The target is CoA pyrophosphatase from Gammaproteobacteria.

Target sequence: MKRQHIIQSLEPLTGISDWTHNERDDGLTNAAVLIPLVKRNEWHILLTKRTDHLHHHPGQVSFPGGRADAIDVSPLNTALRETTEEIGIDKHLIELVGVIEPYLTVTDFCVVPIVGFVDSNFELKIDEFEVAEVFEVPLSTVLNMAEYKRKEIFWKGKNRLYWELMYNGYQIWGATAAMLYAFAERLTNMKN

Starting minibinder sequence: MSRKQILWDILVALTKLQNELEEMLEAVKKSGGPNSEEIQRILREAIQAVKEAKRATWRAILQ

Predicted starting complex, target first:
């Protein structure tokens, strides 16, 4: 898949507003993630796996990202800052190219997914306290819609639906799988 | 209420609706019954329309 096709599938970044309207009256917390694309033989997506000793979401697979901090001007700043903090990729190696629709988590986060191209010669400096490893998923796997399974989990007193994508023994699920699914739908233009 | 706040409220409402429709779709798939395929088709069309409305709402927020 060509760079231009990926970019054309996204909303432009020029309209992303600052976090200055951070006073939400809907109870949601602002967050952003990076969907980081690296060119190999094909495009790959970088994902993290959390360490097992963390209080929240131990061992979970996620995009680099997190909660908006007071110092972040915009969702772009949040995504870049969290990426550098978690896995040490310098933001000069990241070209942000677009955004897709926000994802609302069951934990009351509103997550803005920012898409970026990462220089293939990046070096990782993993924050070993939070991140156990970084791995890559080929874009062809992400685009194979038949590999996403719809599952249920009992969470906070009710059954919740979630997507699951298995790759090389990694379980990609929940918000991460949902955002991959939304990204894949845009790239494949499944409507037409 | 500001334009952006209205648009964000719409986006949240559409997301909740999408979740409800997806739960209905899974329930219909599990129960089976007569007309299950027709009802599943209607639910898939409704979910797609909600996704399109969410994208349009997001574009409006970005402007």
């Amino acid at each position: 898949m060509k760079r231009q096709h990926i970019i054309q599938s996204l909303e432009p970044l020029t309209g992303i507003s600052d976090w200055t309207h951070n006073e939400r009256d809907d109870g949601l917390t602002n967050a952003a993630v990076l969907i980081p694309l690296v060119k190999r033989n094909e495009w790959h997506i970088l994902l993290t796996k959390r360490t097992d000793h963390l209080h929240h979401h131990p061992g979970q697979v996620s995009f680099p990202g997190g909660r908006a901090d007071a110092i972040d001007v915009s969702p772009l700043n949040t995504a870049l800052r969290e990426t550098t903090e978690e896995i040490g990729i310098d933001k000069h190696l990241i070209e942000l190219v677009g955004v897709i629709e926000p994802y609302l988590t069951v934990t009351d986060f509103c997550v803005v997914p920012i898409v970026g191209f990462v220089d293939s010669n990046f070096e990782l400096k993993i924050d070993e306290f939070e991140v156990a490893e970084v791995f890559e998923v080929p874009l062809s796997t992400v685009l194979n819609m038949a590999e996403y399974k719809r599952k249920e989990i009992f969470w906070k007193g009710k059954n919740r639906l979630y997507w699951e994508l298995m790759y090389n023994g990694y379980q990609i699920w929940g918000a991460t799988a949902a955002m991959l699914y939304a990204f894949a739908e845009r790239l494949t233009n499944m409507k037409n | 209420m500001s334009r952006k706040q209205i648009l964000w409220d719409i986006l949240v409402a559409l997301t909740k609706l999408q979740n409800e429709l997806e739960e209905m779709l899974e329930a219909v798939k599990k129960s089976g019954g007569p007309n299950s395929e027709e009802i599943q088709r209607i639910l898939r069309e409704a979910i797609q329309a909600v996704k399109e409305a969410k994208r349009a709402t997001w574009r409006a927020i970005l402007q």

All structures and binding effects here are calculated, and only experiments could confirm them.

The starting design is our template, the best design so far, against which each step is judged. The first mutation, Lys30Asn, replaces a binder lysine that forms a salt bridge with the target's Glu152. It is predicted to be neutral. Asparagine hardly reaches the glutamate, which suggests that this charge pair contributes little. The template keeps Lys30.

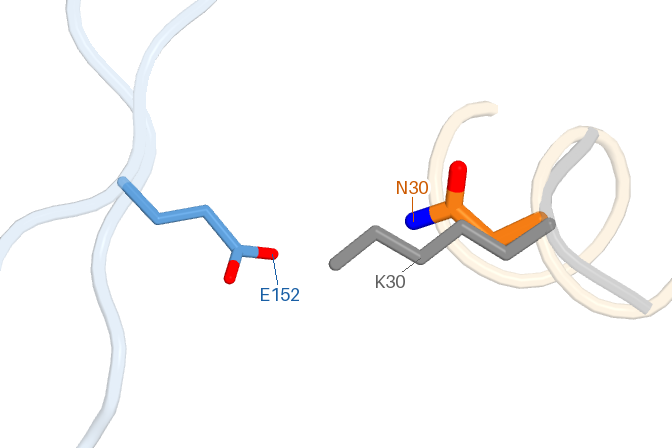
Lys30Asn beside the target's Glu152, with the old side chain in gray, the new one in orange and target residues in blue. These views use one predicted model apiece and draw its polar contacts as dashes; the description keeps to bonds found in a majority of the models.

Trp58Lys changes a residue on the binder's second helix that lies against the target's Val99, Ile100, Glu101, Pro102 and Val112 and hydrogen bonds to the Ile100 backbone. Predicted affinity falls sharply, and no reliable bound structure emerges. A thin, charged lysine probably cannot replace a broad ring on this largely nonpolar patch, so Trp58 stays.

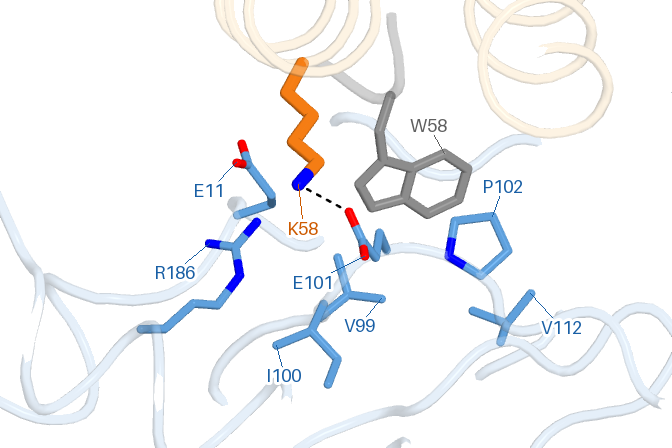
Trp58Lys with the target's Val99, Ile100, Glu101, Pro102 and Val112.

On the first helix, Lys4His alters a side chain that only grazes the target's Ser17. The swap is predicted to be harmless. Histidine finds no consistent partner, but there was apparently little to lose. The template is unchanged.

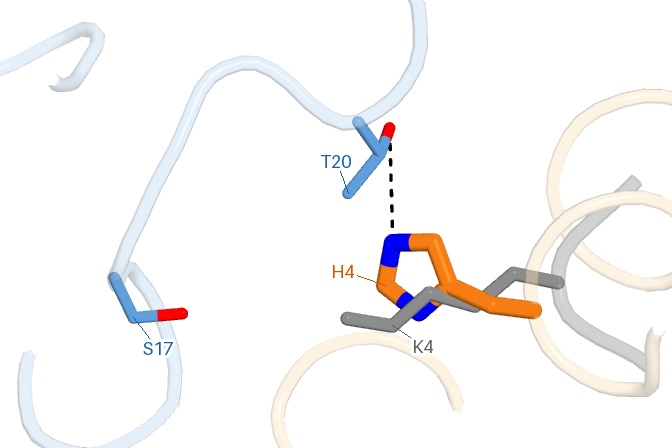
Lys4His near the target's Ser17 and Thr20.

The next step pairs Trp8Tyr with Thr15Asn. The tryptophan rests on the target's Pro102 and Cys110, and the threonine on its Leu104. The calculation favors the pair, and both mutations enter the template. Tyr8 only brushes the target's Arg24 and Cys110, Asn15 still meets Leu104, and the binder's Lys4 gains a hydrogen bond to the target's Ser17. These contacts do not clearly explain the gain, and neither mutation can take sole credit.

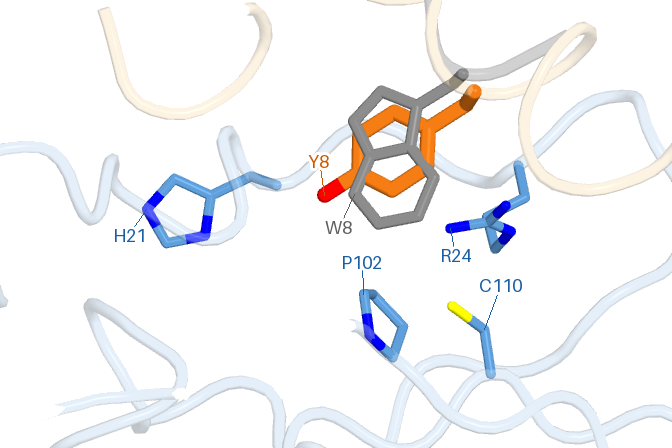
Trp8Tyr among the target's His21, Arg24, Pro102 and Cys110.

Arg59Tyr removes an arginine that leans on the target's Glu11 in a salt bridge, while also sitting near its like-charged Arg186. The modelled interaction gets weaker. Tyrosine scarcely contacts Glu11, and the binder's Lys4 and Gln5 lose their hydrogen bonds to the target's Ser17 and Asp25. The attraction to Glu11 seems to outweigh any repulsion, and Arg59 is retained.

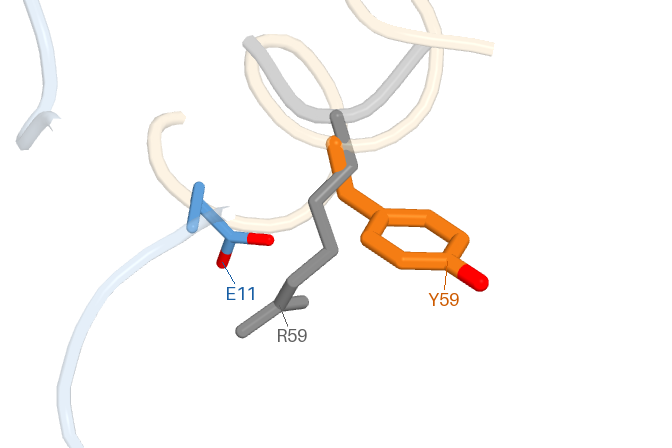
Arg59Tyr next to the target's Glu11.

Val12Ile adds one carbon to a side chain touching the target's Leu104. Predicted affinity holds about level. Isoleucine reaches the target's Asp26 and Leu28 as well, but this extra contact appears to be worth little, and the template keeps valine.

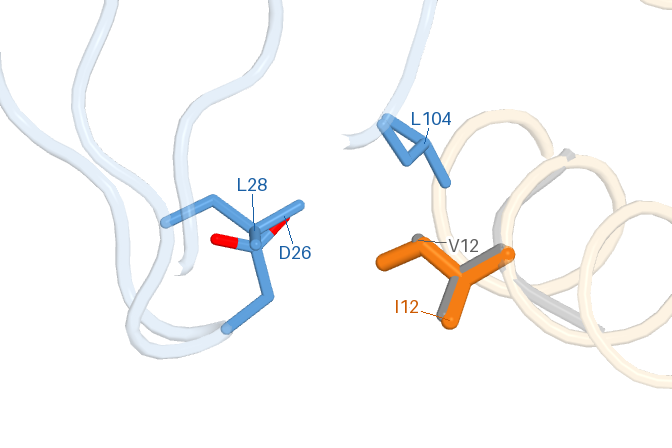
Val12Ile with the target's Asp26, Leu28 and Leu104.

Glu23Val and Leu62Ser come together. The binder's Glu23 lies against the target's Leu161, while Leu62, near the end of the second helix, nestles among the target's Glu11, Gly15 and Ile16. The combination is predicted to be severely deleterious and is dropped. The binder can no longer be placed with confidence. Trading leucine's nonpolar bulk for a small polar serine is a plausible cause, though Glu23Val may share the blame.

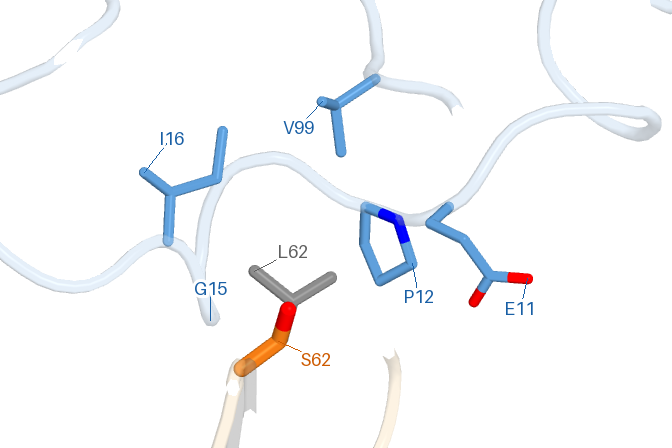
Leu62Ser facing the target's Glu11, Gly15 and Ile16.

Another double step combines Glu26Phe, at a residue contacting the target's Arg150 and Leu161, with Leu62Glu, at the leucine beside its Glu11, Gly15 and Ile16. The calculation strongly disfavors it, leaving the bound arrangement uncertain. A glutamate at position 62 could be repelled by Glu11, but its effect cannot be separated from the phenylalanine's. Neither is kept.

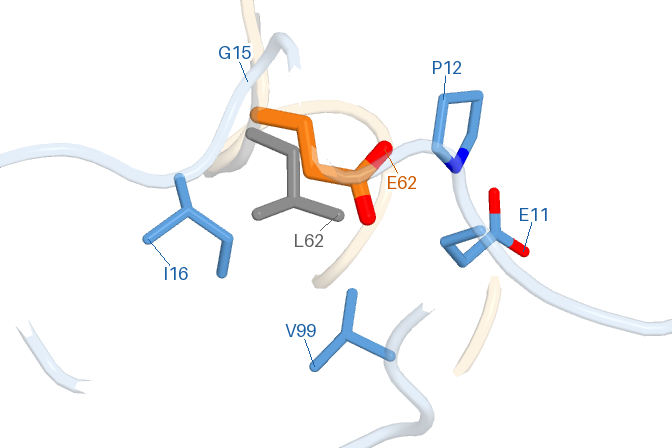
Leu62Glu, overlaid on the template's pose, with the target's Glu11, Gly15 and Ile16.

Gln5Ser shortens a side chain that hydrogen bonds to the target's Asp25. The modelled interaction is essentially unchanged. Serine makes only marginal contact with the aspartate, so that bond looks dispensable. Gln5 remains in the template.

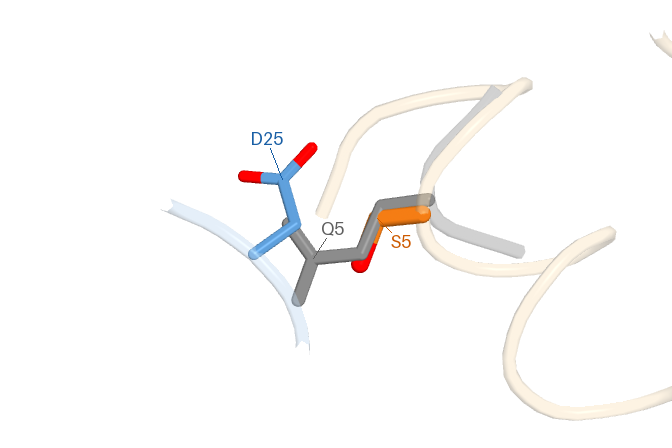
Gln5Ser beside the target's Asp25.

One helical turn along, Asp9Lys reverses the charge of a residue close to the target's Asp26. Predicted affinity rises, and Lys9 joins the template. It forms a salt bridge with the target's Asp25, which loses its hydrogen bond to the binder's Gln5, while Tyr8 settles against the target's Arg24. The likely reason for the gain is that this acidic loop now meets an attracting charge where it had a repelling one.

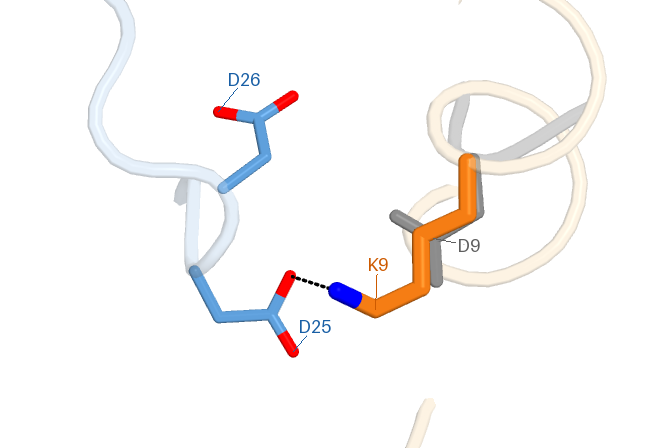
Asp9Lys opposite the target's Asp25 and Asp26.

Leu62Trp, made alone, enlarges the side chain that meets the target's Glu11, Gly15 and Ile16. This is predicted to be harmful, so leucine stays. Tryptophan gives up Glu11 and reaches the target's Val99 and Val112, both also partners of the binder's Trp58. Among other shifts, Trp58 loses its hydrogen bond to the target's Ile100 backbone, and the binder's Leu11 comes off the target's Pro102. The big ring may make its new contacts at its neighbor's expense.

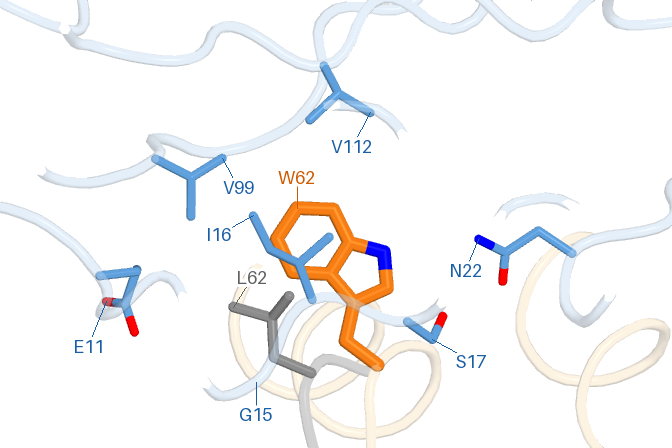
Leu62Trp with the target's Glu11, Gly15, Ile16, Val99 and Val112.

Leu11Tyr replaces a first-helix leucine that rests on the target's Pro102. The mutation is predicted to be beneficial and is carried forward. Tyrosine spreads across the target's Glu101, Pro102 and Leu104 and hydrogen bonds to the Pro102 backbone. It probably suits this spot because its ring covers nonpolar surface while its hydroxyl can satisfy a backbone carbonyl.

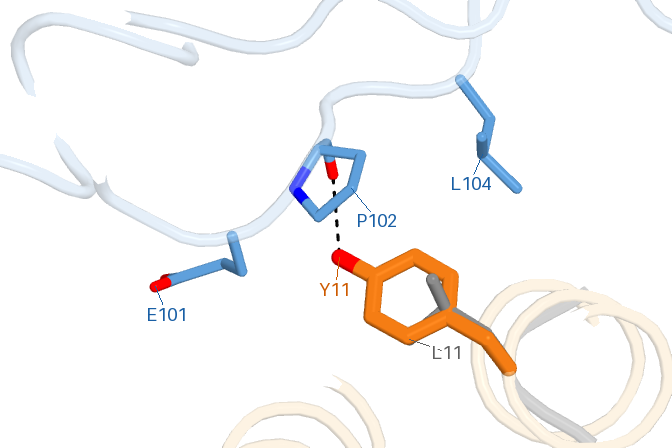
Leu11Tyr against the target's Glu101, Pro102 and Leu104.

With Leu62Phe, a single aromatic ring takes over from the leucine at the target's Glu11, Gly15 and Ile16. The modelled interaction gets much weaker, and the template stands. Phenylalanine keeps Gly15 and Ile16 but loses Glu11, and the binder's Trp58 again loses its backbone hydrogen bond. Since phenylalanine costs more than the larger tryptophan did, shape may matter more here than size alone.

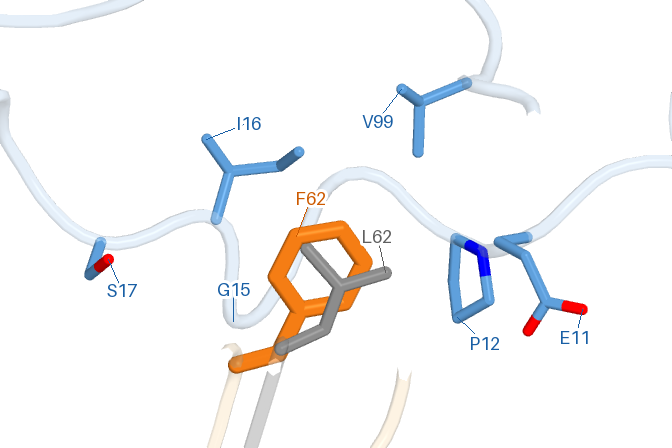
Leu62Phe near the target's Glu11, Gly15 and Ile16.

Asn15Ile puts a branched, nonpolar side chain where asparagine meets the target's Leu104. Predicted affinity falls steeply, so Asn15 is kept. Isoleucine still touches Leu104, and that local contact does not explain the drop. Farther away, the binder's Gln5 loses its hold on the target's Glu23 backbone and Asp25, and Tyr8 moves from the target's Arg24 to its Asn22. The first helix may be seated differently.

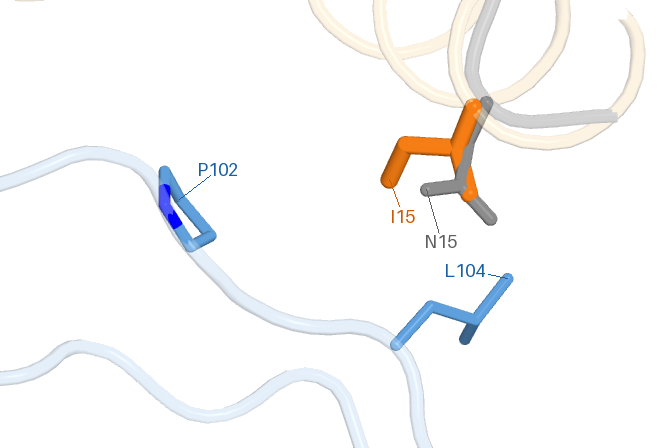
Asn15Ile with the target's Pro102 and Leu104.

Tyr11Trp and Leu62Lys change both helices at once. The tyrosine covers the target's Glu101, Pro102 and Leu104, and the leucine its Glu11, Gly15 and Ile16. The pair is heavily disfavored by the calculation and is not adopted. Trp11 hydrogen bonds to Glu101 instead of the Pro102 backbone and touches the target's Pro102, Leu104 and Cys110. Lys62 forms a salt bridge with Glu11 but leaves Gly15 and Ile16, and the binder's Gln5 and Glu26 lose contacts too. New polar links may not repay the lost fit, though either mutation could be responsible.

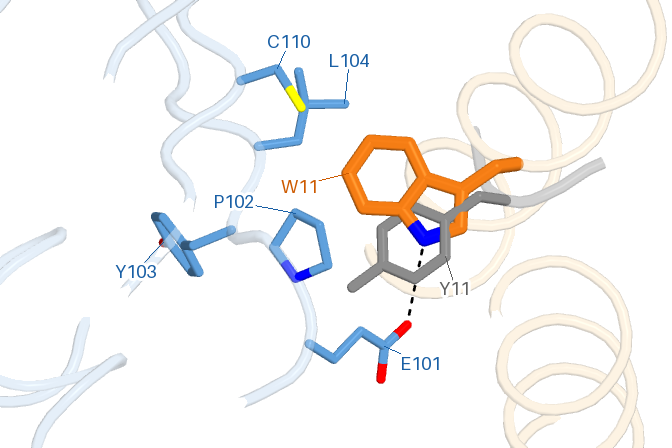
Tyr11Trp among the target's Glu101, Pro102, Tyr103, Leu104 and Cys110.

The best design in the series carries Trp8Tyr, Asp9Lys, Leu11Tyr and Thr15Asn, and its predicted binding is far better than that of the starting design.

Its sequence is: MSRKQILYKIYVALNKLQNELEEMLEAVKKSGGPNSEEIQRILREAIQAVKEAKRATWRAILQ

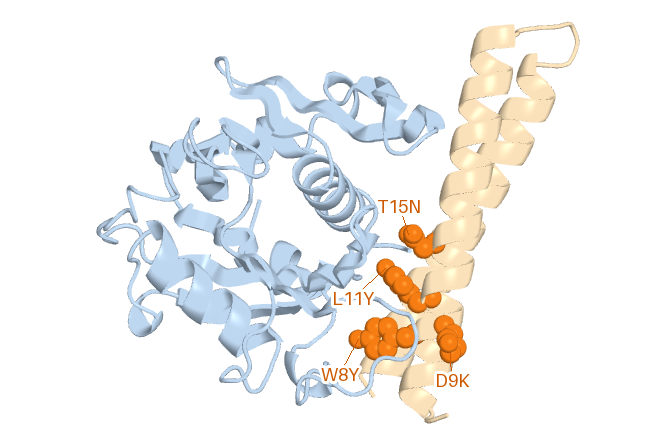
The whole final complex, with the target in pale blue, the binder in pale orange and the side chains that differ from the start as orange spheres.

Against this target, the predictions favor a second helix with tryptophan at 58 for the patch around the target's Ile100, arginine at 59 for its Glu11, and leucine at 62 for its Gly15 and Ile16. On the first helix, they favor a positive charge at 9, facing the target's Asp25 and Asp26, and tyrosine at 11, where it can both cover the target's Pro102 and bond to its backbone. Tyr8 and Asn15 are supported as a pair, while binder positions 4, 5, 12 and 30 each tolerate the one substitution tried.

The calculations argue against lysine at 58, tyrosine at 59, isoleucine at 15 and an acid at 9. Position 62 looks especially demanding: both aromatic replacements lower predicted affinity on their own, and every variant with a polar or charged residue there fares far worse, though always alongside a second mutation.